The binder covered a patch of CutA1, a divalent ion tolerance protein from Aurantimonadaceae, where two short helical stretches and their neighbouring loops met a few strands. That surface mixed acidic side chains with proline and tyrosine rings. The binder was a nanobody, edited by a script. All structures and binding outcomes here were predicted, not measured.

Target: MTDIIEIQTTCPTLEDARQLAHILLDEKLSACCQIGREIDSRYWYDDKQHRGDETPLIVKTRADLFDRIAKLIREHHPYETPAIFGFAVPFVDQATRDWIDETCTGG

Starting nanobody: QVQLQESGGGLVQAGGSLRLSCTTSGFTSSIRIYSWFRQAPGEEREFVGAISKFNDFTDYADSVKGRFTISRDNAKNTFYLQMNSLKTEDTAVYYCAAGRLKGPDRRDPNDFSYWGQGTQVTVSS

A model of the two together, with the target as the first chain:
């Protein structure tokens, strides 16, 4: 049984999130990419607090694809240093696991 | 390092048109967004518009929406600002910017790493 993860990153625009989702799905590196509604981000950069609107992207995939996916996200992401988090999913029903395993054939 | 060079500035009558170009060179594979800013004397650098290098996203300041159009030619490593229906208030030094964003605010000049030296646009009445 391949371990399942969700990978999360945020994009400056809906169009950027759509572009990343397209790349990952087209490469068969994700079974499903979910694009959230715009969020209000508050963050520290260069010793100052900043604000901006972002679009979240959630990627459902196999854990062993994290490094490949993170590399592709960094290559295509409009940020210099995008935040890319992998979240372990310790409980996945069998049908969902089978779907992800069968769909994620790139790698 | 990415180098940017503006061209196409000049003097134009109110109501007229002008097209600016920005040619990029160096490590251009790192570029994800192109932007134009402008600065009138005694004012801060103001966002004009932006275009994504690889998708259809565009953004424009309200003051130029409908009159200015950003476009790109990725094969030539060049992007453009078409300025129509120019007003005297559009008089400024126009700067191109490019690269990746340092944070989520694409209208903040501090989020861009690479800049041209500027080209003067003067709109006479």
């Amino acid at each position: 049984m391949t371990d399942i993860i969700e990978i999360q990153t945020t994009c400056p625009t809906l169009e950027d999130a759509r572009q990343l989702a397209h790349i990952l799905l087209d490469e068969k590196l994700s079974a499903c990419c979910q694009i959230g509604r715009e969020i209000d981000s508050r963050y520290w950069y260069d010793d100052k607090q900043h604000r901006g609107d972002e679009t979240p992207l959630i990627v459902k995939t196999r854990a062993d694809l994290f490094d490949r996916i993170a590399k592709l996200i960094r290559e295509h992401h409009p940020y210099e240093t995008p935040a890319i988090f992998g979240f372990a999913v310790p409980f996945v029903d069998q049908a969902t696991r089978d779907w992800i395993d069968e769909t994620c054939t790139g790698g | 390092q990415v180098q940017l060079q503006e061209s196409g500035g000049g003097l134009v009558q109110a109501g007229g048109s002008l097209r600016l170009s920005c040619t990029t060179s160096g490590f251009t594979s790192s570029i994800r967004i192109y932007s134009w800013f402008r600065q009138a004397p005694g004012e801060e650098r103001e966002f004009v518009g932006a275009i994504s290098k690889f998708n259809d996203f565009t953004d424009y300041a309200d003051s130029v929406k409908g009159r200015f159009t950003i476009s790109r030619d990725n094969a030539k490593n060049t992007f453009y600002l078409q300025m129509n229906s120019l007003k005297t208030e559009d008089t400024a030094v126009y700067y191109c910017a490019a690269g990746r964003l340092k944070g989520p605010d694409r209208r903040d000049p501090n989020d861009f790493s690479y800049w041209g030296q500027g080209t003067q646009v003067t709109v006479s009445s």

Numbering runs sequentially along each chain. In the binder's CDR1, Arg32 hydrogen-bonded to the backbone of target Glu75. In CDR2, Asn55 bonded to target Asp16 and Gln19, while Phe57 rested on target Thr13 and Glu15. In CDR3, Arg100 and Leu101 followed the target from Arg74 to Glu80, Lys102 and Pro104 lay against its strands, and Ser113 bonded to its Glu80.

## Mutant 1

Phe57Arg+Gly103Met sent predicted affinity sharply down from the start. Binder Phe57 had covered target Thr13 and Glu15, and Gly103 had grazed target Tyr43 and Tyr79. The mutant could not be placed reliably, so a lost ring and a crowded CDR3 were only possible explanations.

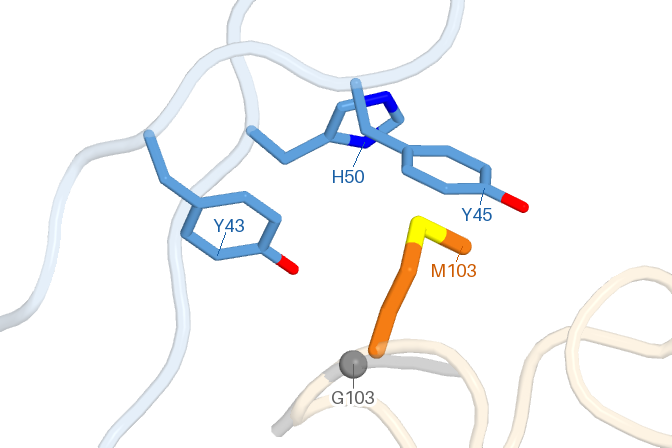
Gly103Met near target Tyr43, Tyr45 and His50, with the old side chain gray, the new one orange and target residues blue. Dashes in these pictures mark polar contacts in a single prediction; the text goes by what most predictions agree on, which may be fewer bonds.

## Mutant 2

Predicted binding for Ser52Lys+Phe54His seemed weaker than for the starting design. The original residues had only brushed target Asp16 and Gln19, respectively. Those light contacts did not explain the drop, and the mutant gave no trustworthy complex to inspect.

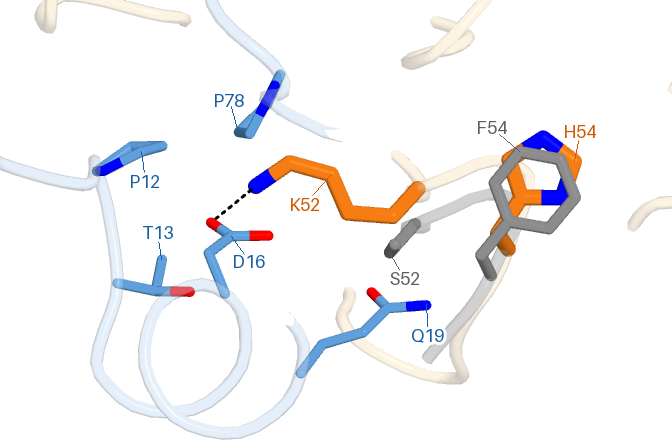
Ser52Lys+Phe54His beside target Thr13, Asp16 and Gln19.

## Mutant 3

Relative to the start, Asn55Gly+Phe57Ser made a far poorer predicted binder, with no dependable placement. Glycine lacked the amide that could bond to target Asp16 and Gln19, and serine offered target Thr13 and Glu15 much less surface than a ring. Either loss could have mattered.

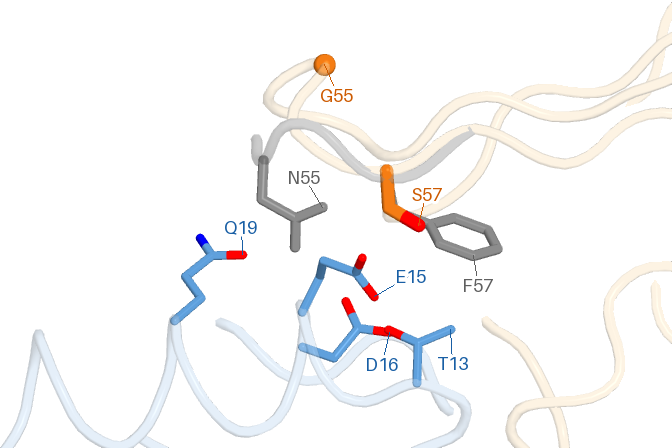
Asn55Gly+Phe57Ser laid onto the earlier pose, with target Thr13, Glu15, Asp16 and Gln19.

## Mutant 4

For Ser52Arg+Phe57Tyr, the computed verdict was an improved binder. Where serine had hardly reached target Asp16, the long, positive arginine lay against it and formed a salt bridge. Tyrosine kept the ring contact with target Thr13 and Glu15, while binder Ser113 lost its bond to target Glu80. The salt bridge was a plausible source of the gain, though neither edit was tested alone. This became the best design so far.

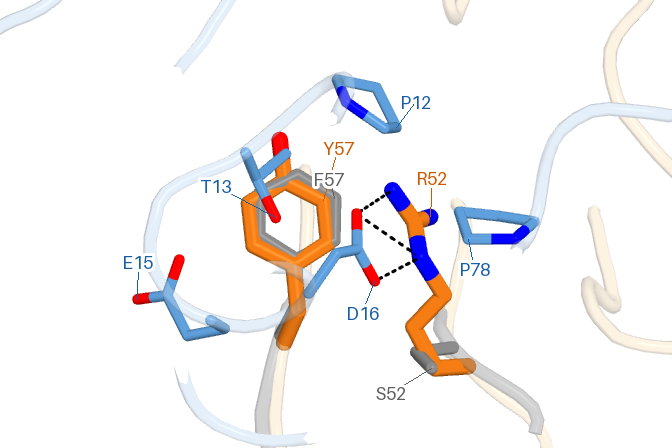
Ser52Arg+Phe57Tyr with target Thr13, Glu15 and Asp16.

## Mutant 5

Ile33Val+Pro104Val brought predicted affinity far down from the best design so far. Binder Ile33 had skimmed target Pro78, while Pro104 had nestled among target Tyr43, Gly52, Glu54 and Tyr79. With no credible model of the new complex, the contacts left the fall unexplained.

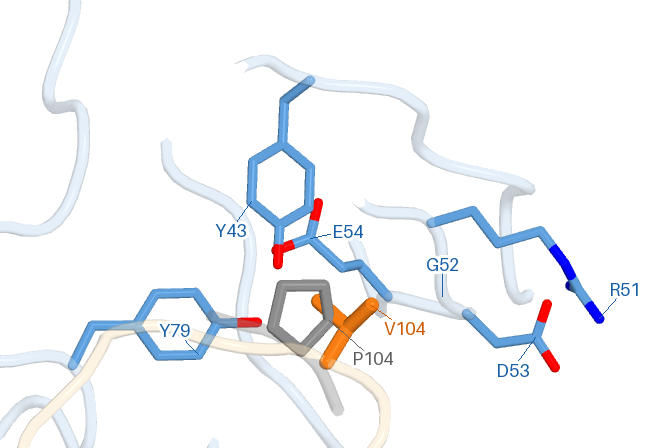
Pro104Val among target Tyr43, Gly52, Glu54 and Tyr79.

## Mutant 6

Modelled binding for Arg52Ile+Arg106Ser looked much weaker than for the best design so far, and its position was uncertain. Isoleucine could not form the salt bridge to target Asp16. The other edit removed an arginine that had touched target Pro12 and Thr13 and bonded to the former's backbone, so the blame could not be divided.

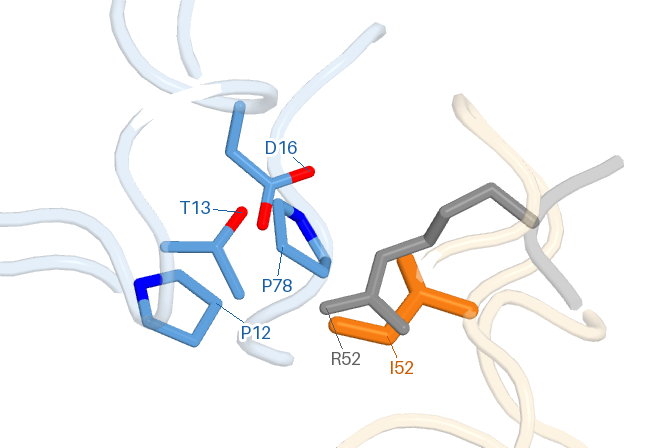
Arg52Ile near target Pro12, Thr13 and Asp16.

## Mutant 7

Compared with the best design so far, Arg32Gln+Arg106Leu gave a poorer predicted binder. Glutamine kept the bond to the backbone of target Glu75, leaning on target His76 instead of Pro78. Leucine lost the bond to target Pro12 and only grazed Thr13.

Elsewhere, the binder gained packing on target Pro78 and Gln19, but its Asn55, Tyr57 and Lys102 lost contacts with target Asp16, Thr13 and Tyr45, respectively. Those losses may have outweighed the gains.

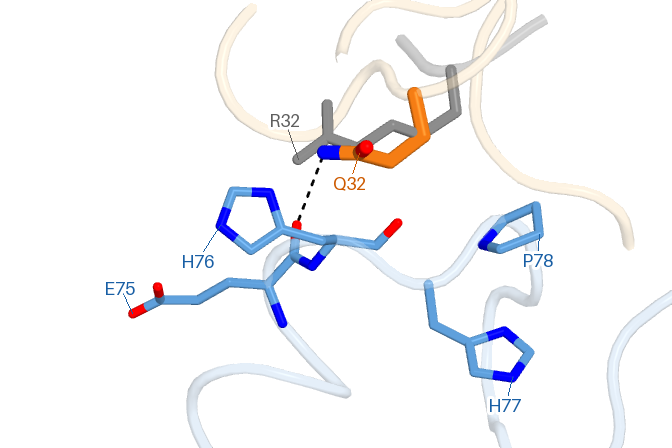
Arg32Gln beside target Glu75, His76, His77 and Pro78.

## Mutant 8

The verdict on Ile33Val+Arg106Gly was improved predicted binding. Valine skimmed target Pro78 as isoleucine had, and glycine gave up the arginine's hold on target Pro12 and Thr13. However, binder Pro104 now met target Pro12, and binder Asn55 settled against target Gln19. The pair may have let neighbouring residues seat better. Both edits were carried forward.

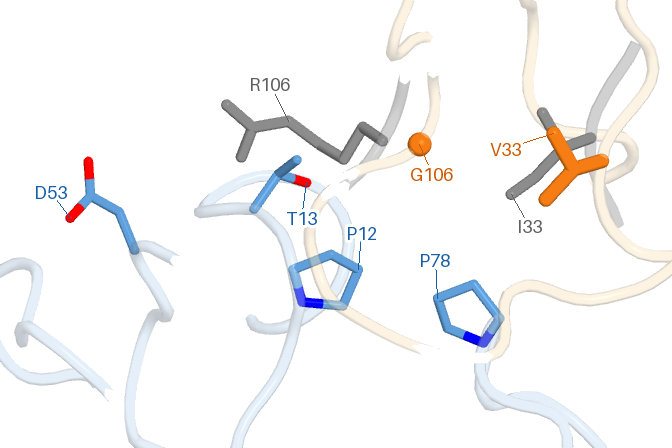
Ile33Val+Arg106Gly with target Pro12, Thr13, Asp53 and Pro78.

## Mutant 9

Phe54Gln+Tyr57Asn pushed computed affinity steeply down from the best design so far. Position 54 traded a bond from its backbone to target Gln19 for packing on target Gln19 and His76, plus a bond to that histidine. The smaller Asn57 reached target Glu15 but no longer Thr13. Binder Asn55 also lost its bond to target Asp16 and its packing on Gln19, and binder Leu101 came off target Tyr79. The new polar contact apparently could not offset this wider loosening.

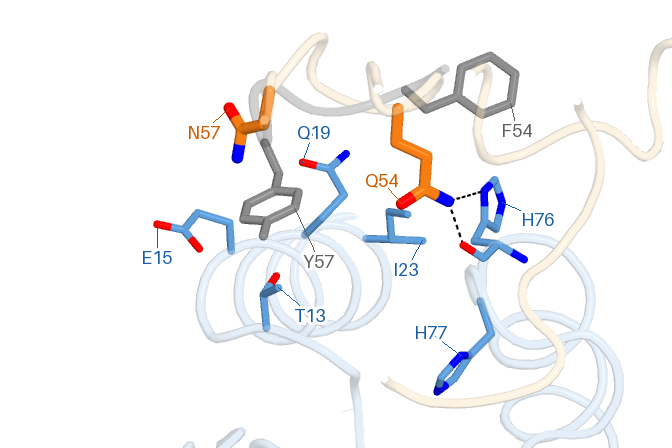
Phe54Gln+Tyr57Asn near target Thr13, Glu15, Gln19 and His76.

## Mutant 10

Expected binding for Lys102Trp+Pro104Leu was far weaker than for the best design so far. Binder Lys102 had lain on target Tyr45, and Pro104 had fitted among target Pro12, Tyr43, Gly52, Glu54 and Tyr79. Bulkier residues might have overfilled this space, but no reliable complex emerged to confirm it.

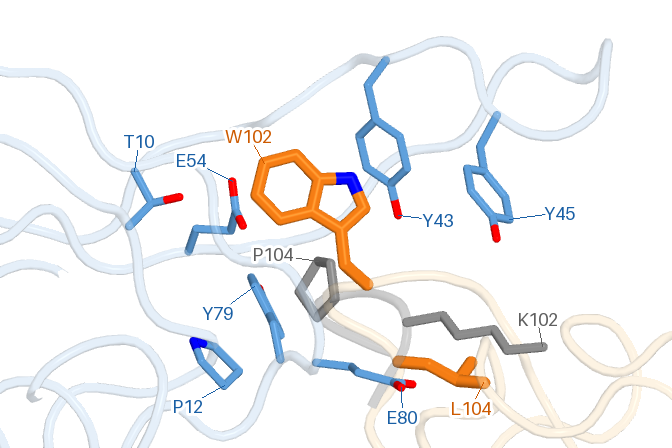
Lys102Trp+Pro104Leu among target Pro12, Tyr43, Tyr45 and Tyr79.

## Mutant 11

Against the best design so far, Val33Ile+Arg52Gly made a much poorer predicted binder, without a settled orientation. Position 33 had made little contact, and isoleucine had served there earlier. Suspicion therefore fell on losing the salt bridge to target Asp16, though the pair did not isolate it.

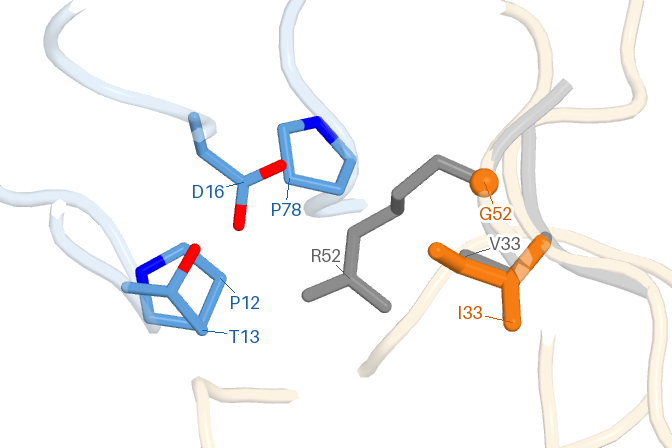
Val33Ile+Arg52Gly overlaid on the earlier pose, with target Thr13, Asp16 and Pro78.

## Mutant 12

For Arg32Thr+Phe54Asn, the predicted verdict was a badly impaired binder. Binder Arg32 had bonded to the backbone of target Glu75 and rested on Pro78, while the backbone of binder Phe54 had bonded to target Gln19. Threonine may have been too short, or the ring may have been missed, but the model was too uncertain to tell.

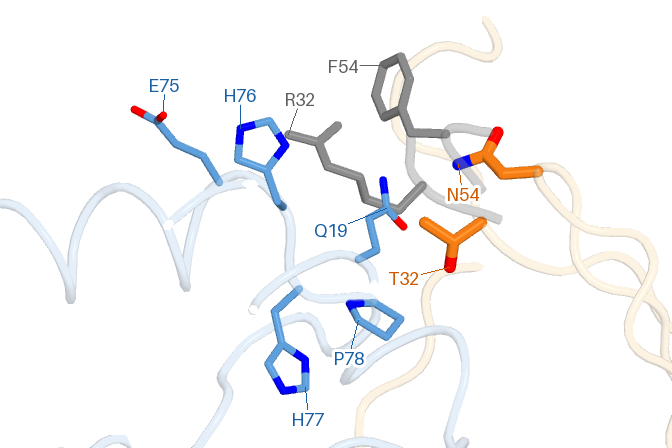
Arg32Thr+Phe54Asn beside target Gln19, Glu75, His76 and Pro78.

## Mutant 13

Pro104Val+Gly106Ile moved predicted affinity up from the best design so far. Valine kept proline's contacts with target Tyr43, Gly52, Glu54 and Tyr79, dropped Pro12, and added a backbone hydrogen bond to target Tyr43, perhaps using the NH that proline lacks. Ile106, like glycine, made no lasting contact.

Binder Val33 and Phe54 gained packing on target Pro78 and His76, and binder Arg52 bonded to target Thr13. In exchange, binder Asn55 and Arg100 lost bonds to target Asp16 and Glu75, and binder Tyr57 left target Thr13. Both edits were kept. This sequence differed from mutant 5 only in having Ile106 instead of arginine, so that position mattered even without a steady contact of its own.

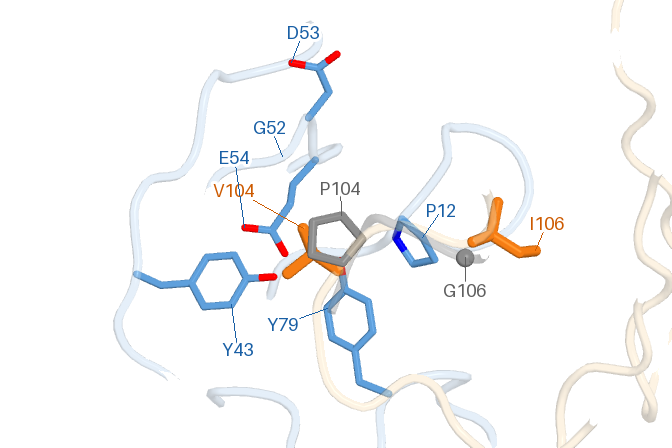
Pro104Val+Gly106Ile with target Pro12, Tyr43, Glu54 and Tyr79.

## Mutant 14

Predicted binding for Tyr57Arg+Val104Pro seemed far weaker than for the best design so far, and no convincing complex formed. The edits removed the ring on target Glu15 and the valine bonded to target Tyr43. Arginine at 57 had now appeared in two large losses despite the nearby acid, though never alone.

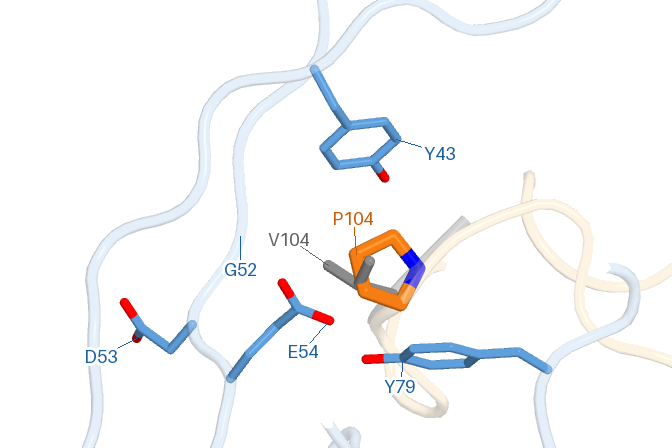
Val104Pro laid onto the earlier pose, with target Tyr43, Gly52, Glu54 and Tyr79.

## Mutant 15

Relative to the best design so far, Arg52Ser+Val104Pro produced a far poorer predicted binder that could not be positioned confidently. Both edits restored starting residues. Serine could not replace arginine's salt bridge to target Asp16 and probably fell short of Thr13, while proline presumably forfeited the bond to target Tyr43.

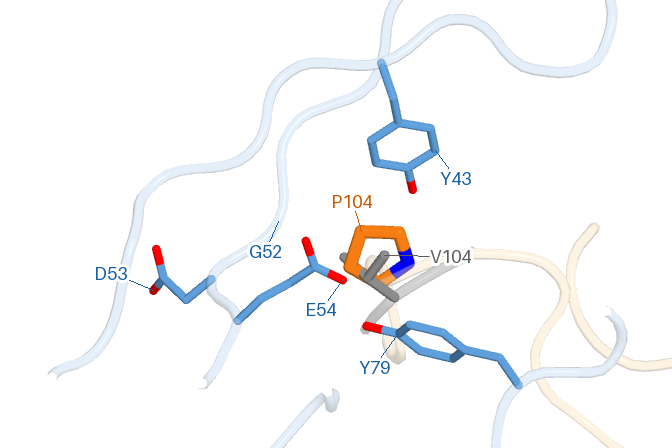
Val104Pro near target Tyr43, Gly52, Glu54 and Tyr79.

## Mutant 16

The computed verdict on Arg32Gln+Gly103Ile was severely impaired binding, with no clear docking arrangement. Glutamine had preserved the bond to target Glu75 in mutant 7, although that mutant also lost ground. A branched residue at 103, where glycine had brushed target Tyr43 and Tyr79, may have added crowding or backbone strain.

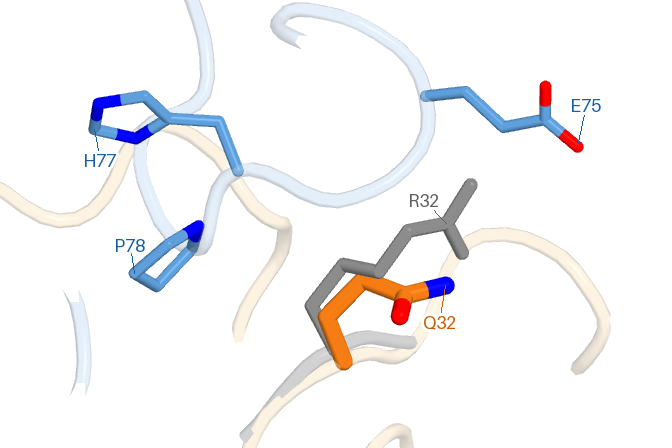
Arg32Gln overlaid on the earlier pose, with target Glu75, His77 and Pro78.

## Mutant 17

Arg52Gln+Arg100Tyr drove predicted affinity far down from the best design so far. Binder Arg52 had engaged target Thr13 and Asp16, while binder Arg100 had bonded to the backbone of target Arg74 and lain along Tyr79 and Glu80. Removing two positive charges from an interface with an acidic target probably hurt, but the new contacts could not be established.

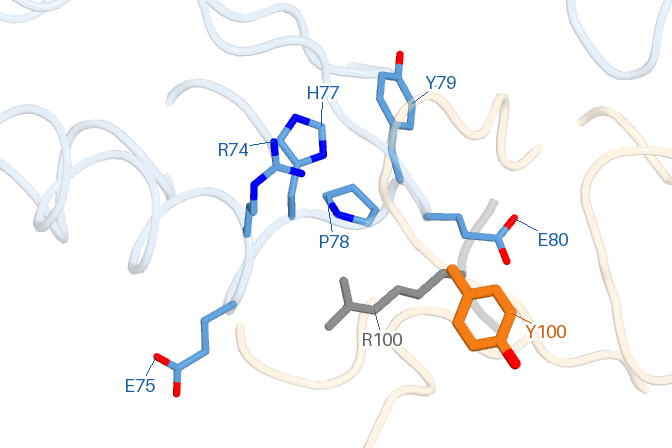
Arg100Tyr laid onto the earlier pose, with target Arg74, Glu75, Tyr79 and Glu80.

## Mutant 18

Modelled binding for Val33Gln+Phe54Gln looked much weaker than for the best design so far. Gln33 lost valine's contact with target Pro78, while Gln54 kept target His76 and added Gln19. Binder Arg52 lost its bond to target Thr13, and binder Asn55 let go of target Gln19. New contacts from binder Tyr57, Arg100 and Ile106 to target Thr13, Glu75 and Pro12 apparently did not compensate.

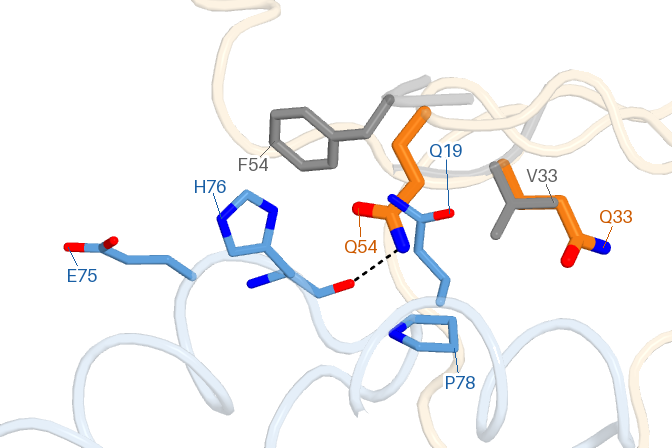
Val33Gln+Phe54Gln beside target Gln19, Glu75, His76 and Pro78.

## What the predictions favored

The overall best was mutant 13, carrying Ile33Val+Ser52Arg+Phe57Tyr+Pro104Val+Arg106Ile. It was predicted to bind far better than the start, with a confidently modelled interface.

Final nanobody: QVQLQESGGGLVQAGGSLRLSCTTSGFTSSIRVYSWFRQAPGEEREFVGAIRKFNDYTDYADSVKGRFTISRDNAKNTFYLQMNSLKTEDTAVYYCAAGRLKGVDIRDPNDFSYWGQGTQVTVSS

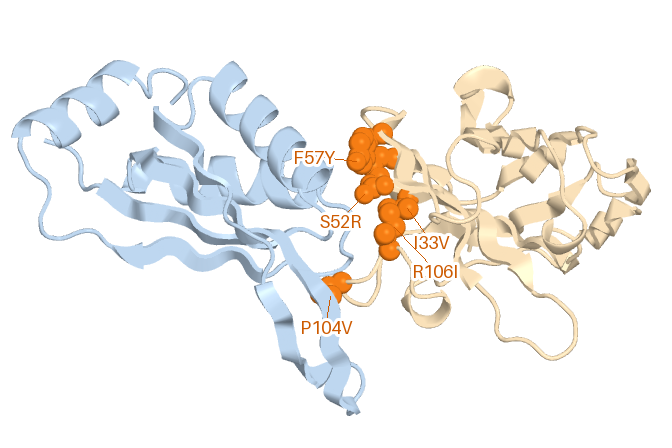
The final complex, with the target pale blue, the binder pale orange and side chains that differ from the start as orange spheres.

In the binder's CDR2, the predictions favored Arg52 reaching target Asp16 and Thr13, Asn55 bonding to target Gln19, and aromatic rings at 54 and 57 against target His76 and Glu15. Positive charge was no guarantee, since the mutant carrying Lys52 fared worse. In CDR1, they favored a long hydrogen-bond donor, Arg32, at the backbone of target Glu75, and a small hydrophobic residue at 33 against target Pro78.

In CDR3, the favored arrangement had Arg100 bonded to the backbone of target Arg74, the never-edited Leu101 paired with the backbone of target Pro78 and Glu80, and Lys102 on target Tyr45. It kept Gly103 and placed the compact Val104 against target Tyr43 and Tyr79, where it fared well with isoleucine at binder position 106 and poorly with arginine.

The predictions argued against replacing binder Arg32, Arg52 or Arg100, exchanging the CDR2 rings for nonaromatic polar side chains, or putting bulky residues at 102 to 104. Because the edits came in pairs, most of these preferences applied to combinations rather than to single residues.